# Designing a minibinder against a Nitrosopumilus Roadblock/LC7 family protein

Target, a Roadblock/LC7 family protein from Nitrosopumilus: MQNLCDKILDLQHVRFAGLISDNGNLYAGGFKKNTAPMVSEKNRQMMYMRFALESSFRKDFDDSFGAFRCSTIQREKISIITINICNYILLVFTEPRIDLQTKVKEIQNIIDDDKRNFLNNLFEKNDM

Starting binder: GDRVFSQIDRILEKTGSKELQGHFAILKRAMQAGDFSKRVMKRLRLVLKIAAFSLEVQGNDEVAEETRELIWELFDN

The predicted pose of the binder on its target:
């Protein structure tokens, strides 16, 4: 969990990578080293809860539209990517005016590699 | 019951958030129809947590505390 966030923070133009629980708590991750938050900690806590609530309501349409996967939000001073992973929301803040489609693919590749490494480790253990 | 729903409506009015009021209207209809699923109750808990934080930021500590007590009564008792 924290290792995943650290790998995403190593990407260019990423300011923040965190896993938000379905209860609206920051479970893992944070800001990239030497990155100043743009909003107060109290307002960030409120923001995490709002993303969790919005993600929960989006699931109401899973039967019609399929599972919710990701979203991108473009703002003048920051861009935001959300990706659902199990019961968590991966929340990523990036610099504005970047190619978000490419960035989502980069992040998804890191997620997929992390899952594959977990499965490989499990098979090595069981082969012994 | 009706007393708890009226209390929540009043709390959310104090937040000034039409969005939170709208979310609760949806949850209220679900609960009135007998839907007390884990999903509905988690959403309600989040609505109230956001409301308490919002009221605290606004300086309305009395209603924020009332909201935290309600969360405890509904979810932690």
């Amino acid at each position: 969990m924290q290792n995943l966030c650290d790998k995403i923070l190593d990407l260019q133009h990423v300011r923040f990578a965190g896993l938000i629980s379905d209860n609206g708590n920051l479970y893992a991750g944070g800001f990239k080293k030497n990155t100043a938050p743009m909003v107060s900690e109290k307002n960030r806590q409120m923001m995490y809860m709002r993303f969790a609530l919005e993600s929960s309501f989006r699931k109401d349409f899973d039967d019609s539209f399929g599972a919710f996967r990701c979203s991108t939000i473009q703002r003048e001073k920051i861009s935001i990517i959300t990706i659902n992973i199990c019961n968590y929301i991966l929340l990523v803040f990036t610099e504005p005016r970047i190619d978000l489609q490419t960035k989502v693919k980069e992040i998804q590749n890191i997620i997929d590699d992390d899952k594959r490494n977990f499965l490989n480790n499990l098979f090595e253990k069981n082969d012994m | 019951g009706d007393r708890v729903f009226s209390q929540i409506d009043r709390i959310l009015e104090k937040t000034g958030s039409k969005e939170l009021q709208g979310h609760f209207a949806i949850l209220k209809r679900a609960m009135q129809a007998g839907d007390f699923s884990k999903r509905v109750m988690k959403r309600l808990r989040l609505v109230l947590k956001i409301a308490a934080f919002s009221l605290e930021v606004q300086g309305n500590d009395e209603v924020a505390e009332e909201t935290r007590e309600l969360i405890w009564e509904l979810f932690d008792n």

All structures, and every call on whether a swap helped, hurt or preserved binding, were computed rather than measured.

1. The first design swapped R39Y and L46D into the binder; the predicted effect was strongly detrimental. R39 had formed a salt bridge with target D60, and L46 had nestled against target N23, M49, A52 and L53. The variant could not be placed reliably. Burying a carboxylate in that largely nonpolar patch was probably costly, though the swaps were not separated.

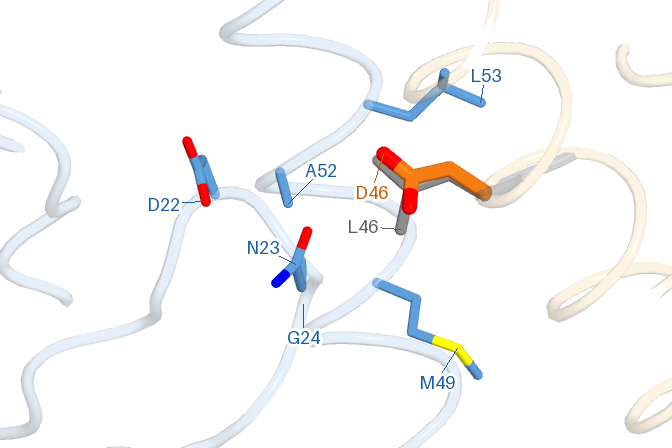
L46D laid onto the earlier pose near target N23, M49, A52 and L53, with the old side chain gray, the new orange and target residues blue. The close-ups each come from a single predicted structure, whose polar contacts are dashed; the text counts only contacts that most of the models share.

2. For binding to the target, K42I with R43W was predicted to be harmful. On helix 3, binder K42 had paired with target D22, while R43 had lain across target L53 and F57, hydrogen-bonded to S56 and bridged to D60. Neither replacement could supply those charges, and no dependable pose emerged.

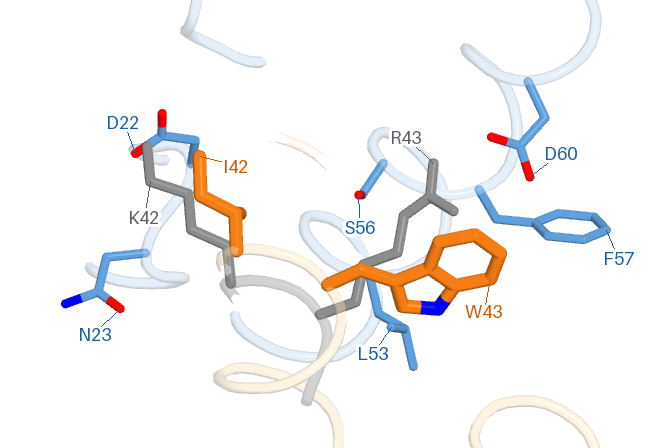
R43W and K42I near target D22, S56, F57 and D60.

3. The design with R39L and V57N was expected to bind more strongly than the start. L39 gave up the bridge to target D60 and only grazed S56, while N57 traded contact with target K42 for a hydrogen bond to N43. That polar partner may have suited an amide, but either swap could have helped. Both were carried forward.

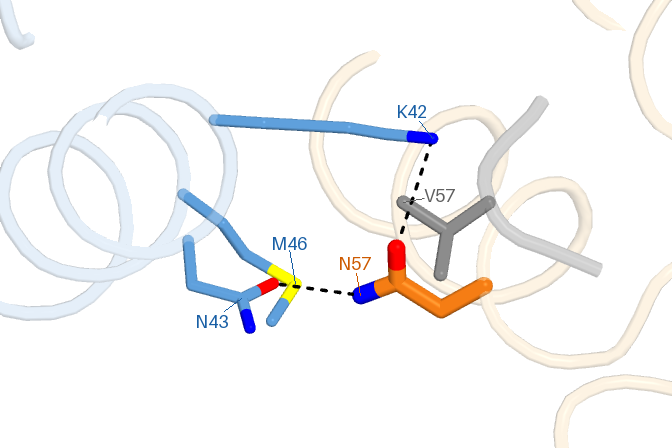
V57N beside target K42, N43 and M46.

4. Next came H23F with I50M, and the computed verdict was detrimental. F23 kept the histidine's contacts with target L53 and F57. Binder I50 had touched target M46, M49, R50 and L53, but methionine lost L53. The branched side chain may have fitted better, and a new hydrogen bond from binder K49 to target N25 did not rescue the design.

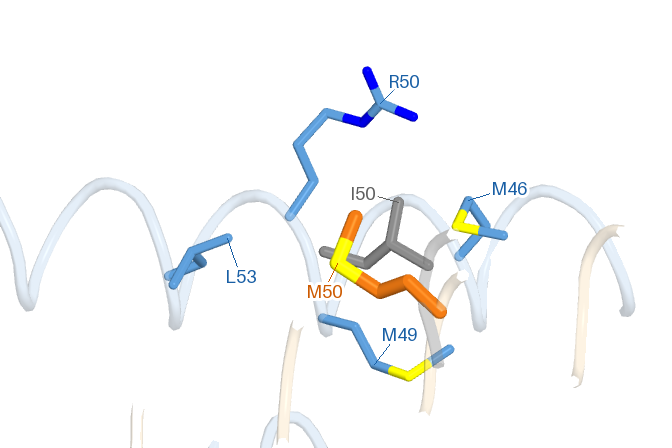
I50M against target M46, M49, R50 and L53.

5. For modelled binding, K42L with E56Q was very harmful. Two salt bridges disappeared, binder K42 to target D22 and binder E56 to target K42. L42 rested against target D22 and N23, while Q56 found no lasting partner. Lost charge pairing plausibly outweighed the contacts that binder L46 and K49 gained with target N23.

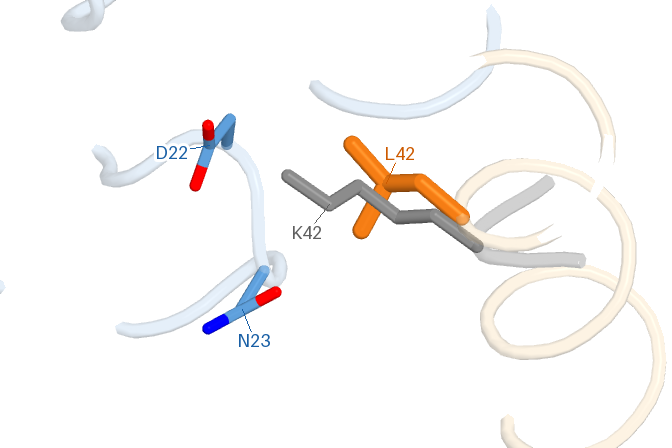
K42L beside target D22 and N23.

6. The S17Y and N57V design was expected to bind on par with the best design so far. In a binder loop, Y17 leaned on target R50, which serine had only brushed, while V57 lost the hydrogen bond to target N43. A gain and a loss may have cancelled, and neither swap was kept.

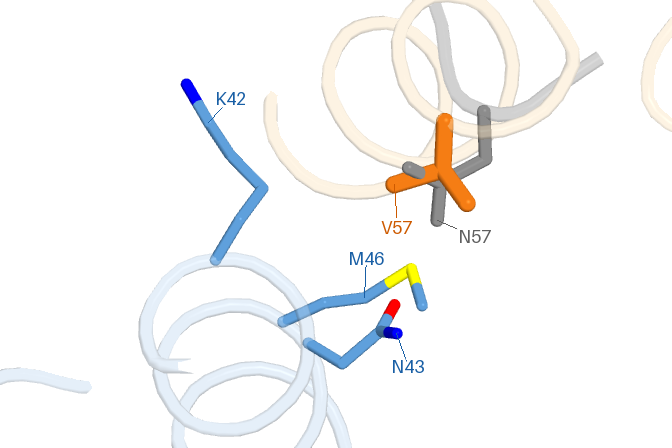
N57V near target K42, N43 and M46.

7. Pairing L27N with N57Y drew a strongly detrimental prediction. L27 on helix 2 had covered part of target F57, and binder N57 had hydrogen-bonded to target N43. Without a trustworthy pose the cause stayed uncertain, but an amide seemed a poor match for the aromatic ring, and tyrosine may have crowded the other site.

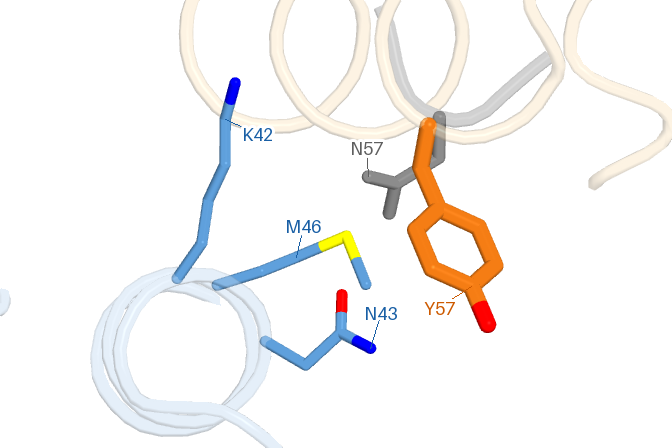
N57Y near target K42, N43 and M46.

8. For binding, I26Y with L27V was predicted to be very harmful. Both original helix 2 residues had pressed against target F57. Y26 still did, but the shorter V27 scarcely reached it, suggesting that the ring needed closer coverage than this pair offered.

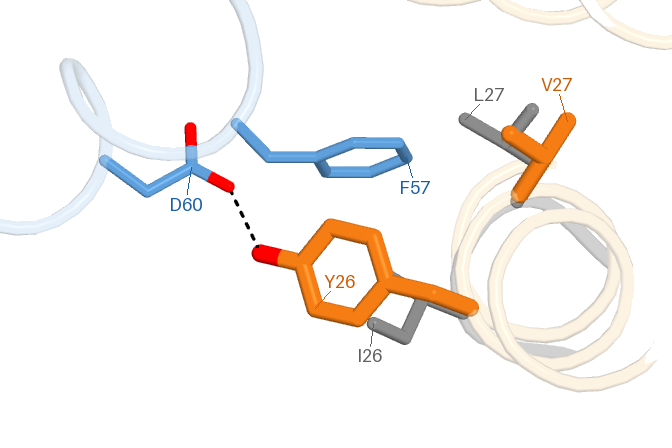
I26Y and L27V beside target F57 and D60.

9. The R43M and L46M design was expected to bind far more weakly than the best design so far. It had no convincing placement on the target. Methionine could not reproduce R43's polar bonds to target S56 and D60, and may have fitted target M49, A52 and L53 less neatly than L46 had.

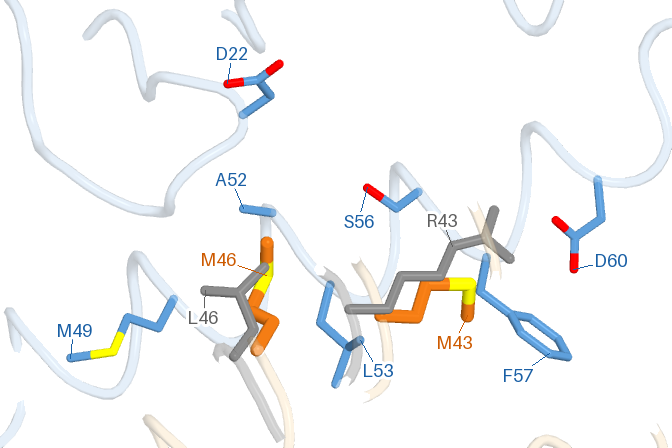
R43M and L46M near target M49, A52, L53, S56 and D60.

10. H23Y was tried alone, and the computed verdict was beneficial. Tyrosine touched the same target residues as histidine, L53 and F57, so the contacts did not explain the gain. Its larger ring or its hydroxyl may have helped; phenylalanine had been tried only alongside I50M, preventing a clean comparison. Y23 was kept.

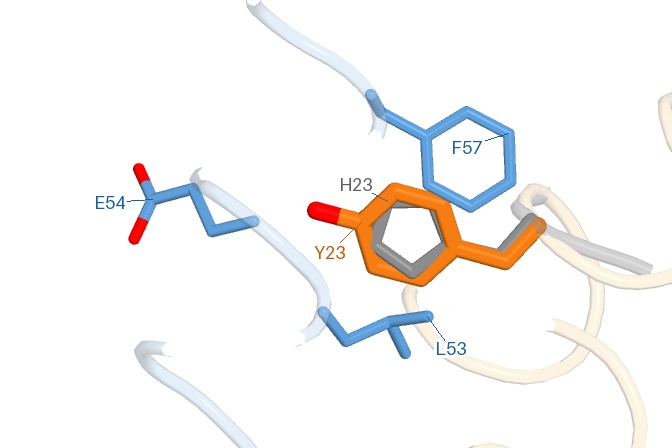
H23Y against target L53, E54 and F57.

11. For predicted binding, E19Y with F53Y was harmful. Binder E19 had formed a salt bridge with target R50, whereas Y19 made no persistent contact. Binder Y53 retained target K42, M46 and M49 and added Q45. The cost could have come from the lost charge or from placing a hydroxyl near the methionines.

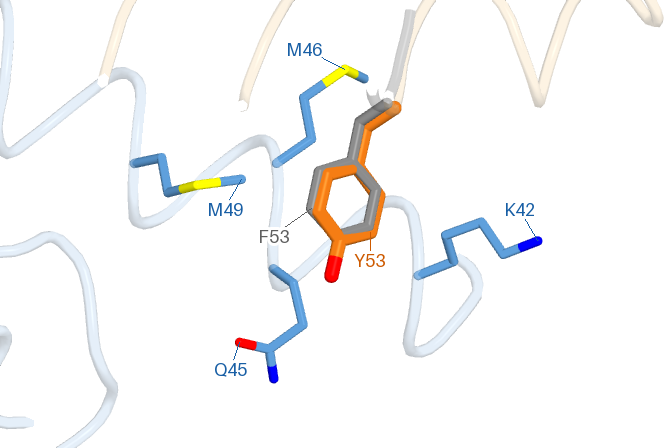
F53Y against target K42, Q45, M46 and M49.

12. The L46D and S54G design was expected to bind much more weakly than the best design so far. Again an aspartate replaced the leucine facing target M49, A52 and L53, and again no reliable pose resulted. S54 had only skimmed target M46, though glycine could also have loosened helix 3.

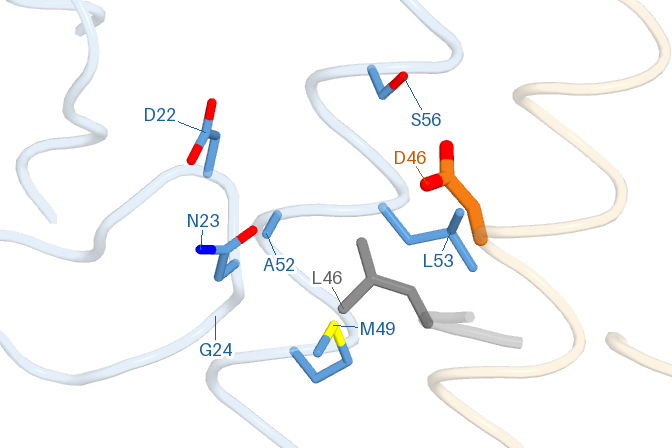
L46D near target N23, M49, A52 and L53.

13. For S17D with S54E, the modelled verdict was beneficial. The serines had made only glancing contact with target R50 and M46, respectively. Both new carboxylates formed salt bridges with target R50, joining binder E19 around it. That charge complementarity probably drove the gain, and both swaps were carried forward.

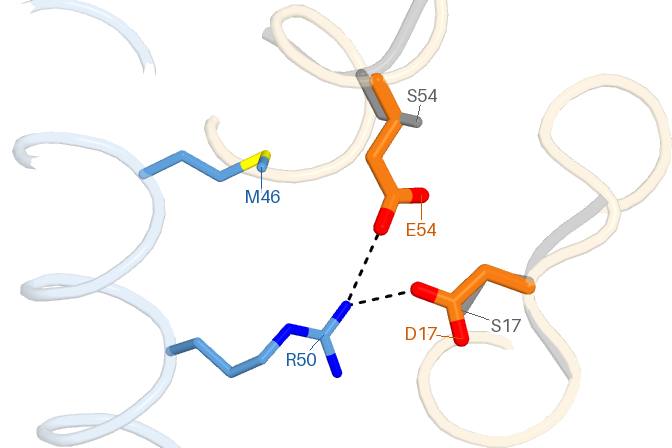
S54E and S17D beside target M46 and R50.

14. For binding, E19Q with L27W was computed to be very harmful. Q19 reduced the bridge with target R50 to a hydrogen bond, and W27 reached target L53 as well as F57. Despite some new contacts elsewhere, binder I26 lost target F57, L46 lost target M49, and E56 lost target K42. The bulky indole may have shifted the interface.

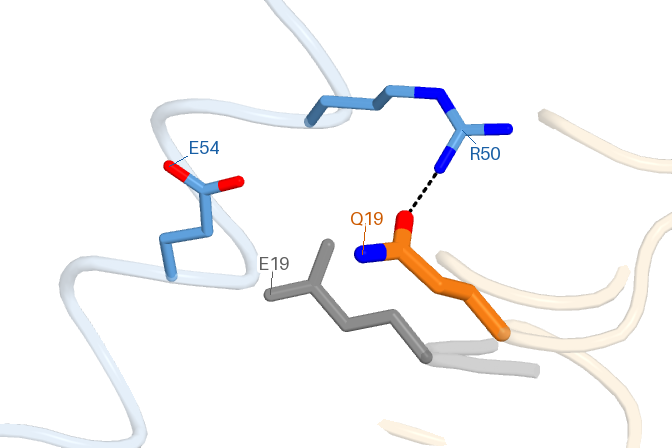
E19Q near target R50 and E54.

15. The E19T and K42L design was expected to match the best design so far. T19 lost the bridge to target R50 but also removed a like charge near target E54, perhaps an even trade. L42 replaced the bridge to target D22 with packing against D22 and N23. Neither swap was retained.

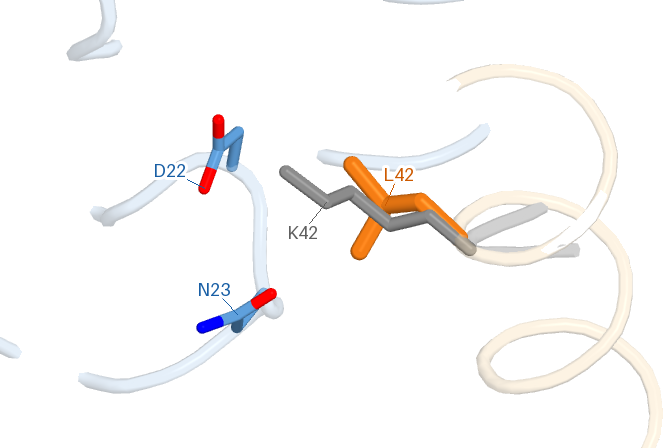
K42L next to target D22 and N23.

16. K49M alone was predicted to be inconsequential. The binder's lysine had already lain against target M49, presumably through its aliphatic stem, and methionine simply preserved that contact. The best design so far stood.

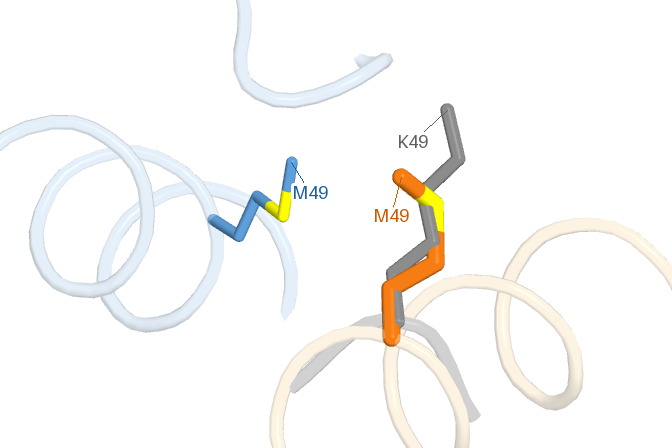
Binder K49M against target M49.

17. For modelled binding, A33K with K42L made little difference, and neither was kept. Binder position 33 had no stable target contact before or after, and L42 again lay against target D22 and N23. This repeated tolerance of leucine pointed to E56Q as the likelier problem in design 5.

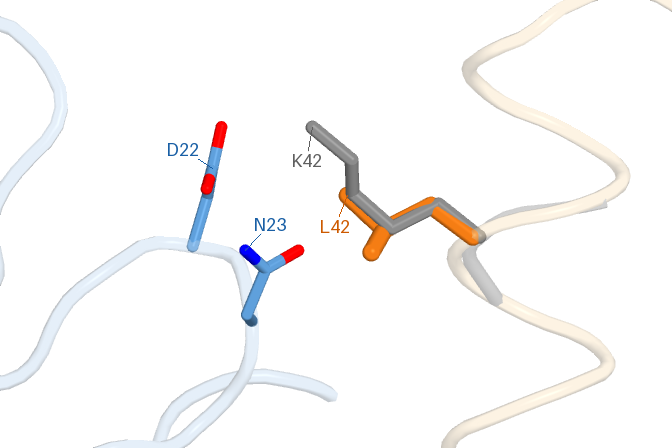
K42L alongside target D22 and N23.

18. The V4T and F36Y design was expected to bind about as well as the best design so far. Neither position, one in helix 1 and one in a loop, engaged the target steadily with either side chain, which probably explained the indifference. Both swaps were dropped.

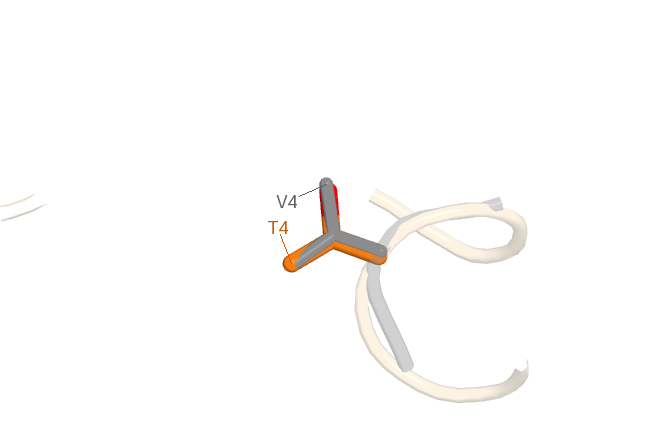
V4T, with no target residue close enough to draw.

19. Combining R45W with K49M gave a beneficial prediction. R45 on helix 3 had lacked a steady partner, whereas tryptophan settled against target N23 and M49. Binder M49 kept its contact with target M49, and binder F53 gained target Q45. Since K49M alone had been neutral, the indole probably supplied the gain, perhaps aided by the nearby methionine. Both were kept.

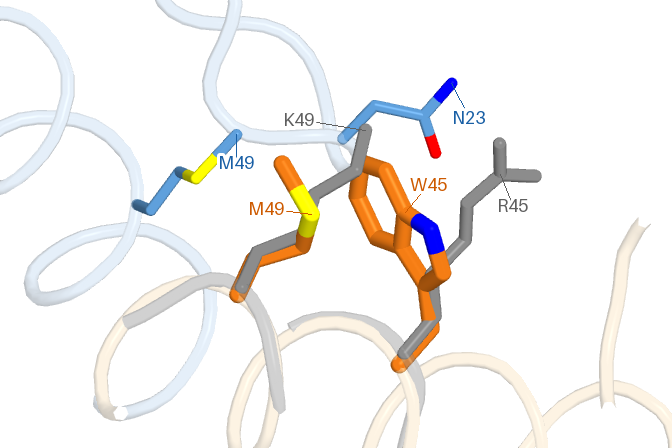
R45W and K49M against target N23 and M49.

Design 19 was the best overall, and was predicted to bind far better than the start. It carried S17D, H23Y, R39L, R45W, K49M, S54E and V57N.

Final binder: GDRVFSQIDRILEKTGDKELQGYFAILKRAMQAGDFSKLVMKRLWLVLMIAAFELENQGNDEVAEETRELIWELFDN

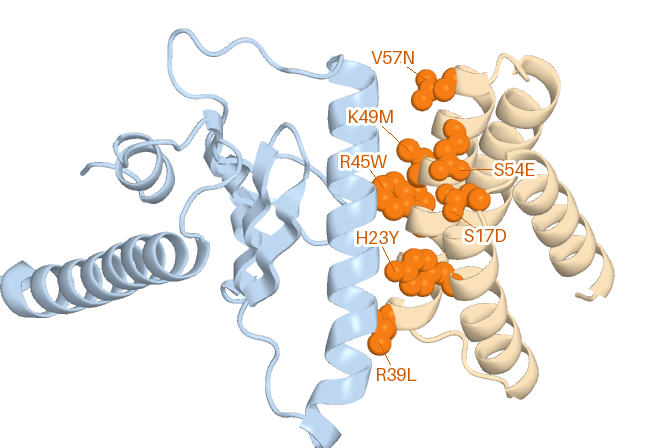
The final complex, with the target pale blue, the binder pale orange and side chains that differ from the start as orange spheres.

The predictions favored a well-fitted nonpolar face over target M46, M49, A52, L53 and F57. Binder helix 3 supplied L46, V47, I50 and F53, extended by W45 beside M49, while helix 2 covered target F57 with the aromatic Y23 and aliphatic I26 and L27. Around this core they favored complementary polar groups: binder R43 for target S56 and D60, acids at binder 17 and 54 for target R50, binder E56 for target K42 and, less certainly, binder N57 for target N43. The charges at binder 19 and 42 appeared more negotiable.

The things to avoid were inferred from paired swaps, so individual blame remained tentative. The predictions disfavored binders that put a charge at 46, replaced R43 or E56, or exchanged the leucine at 27 for something shorter, polar or much bulkier.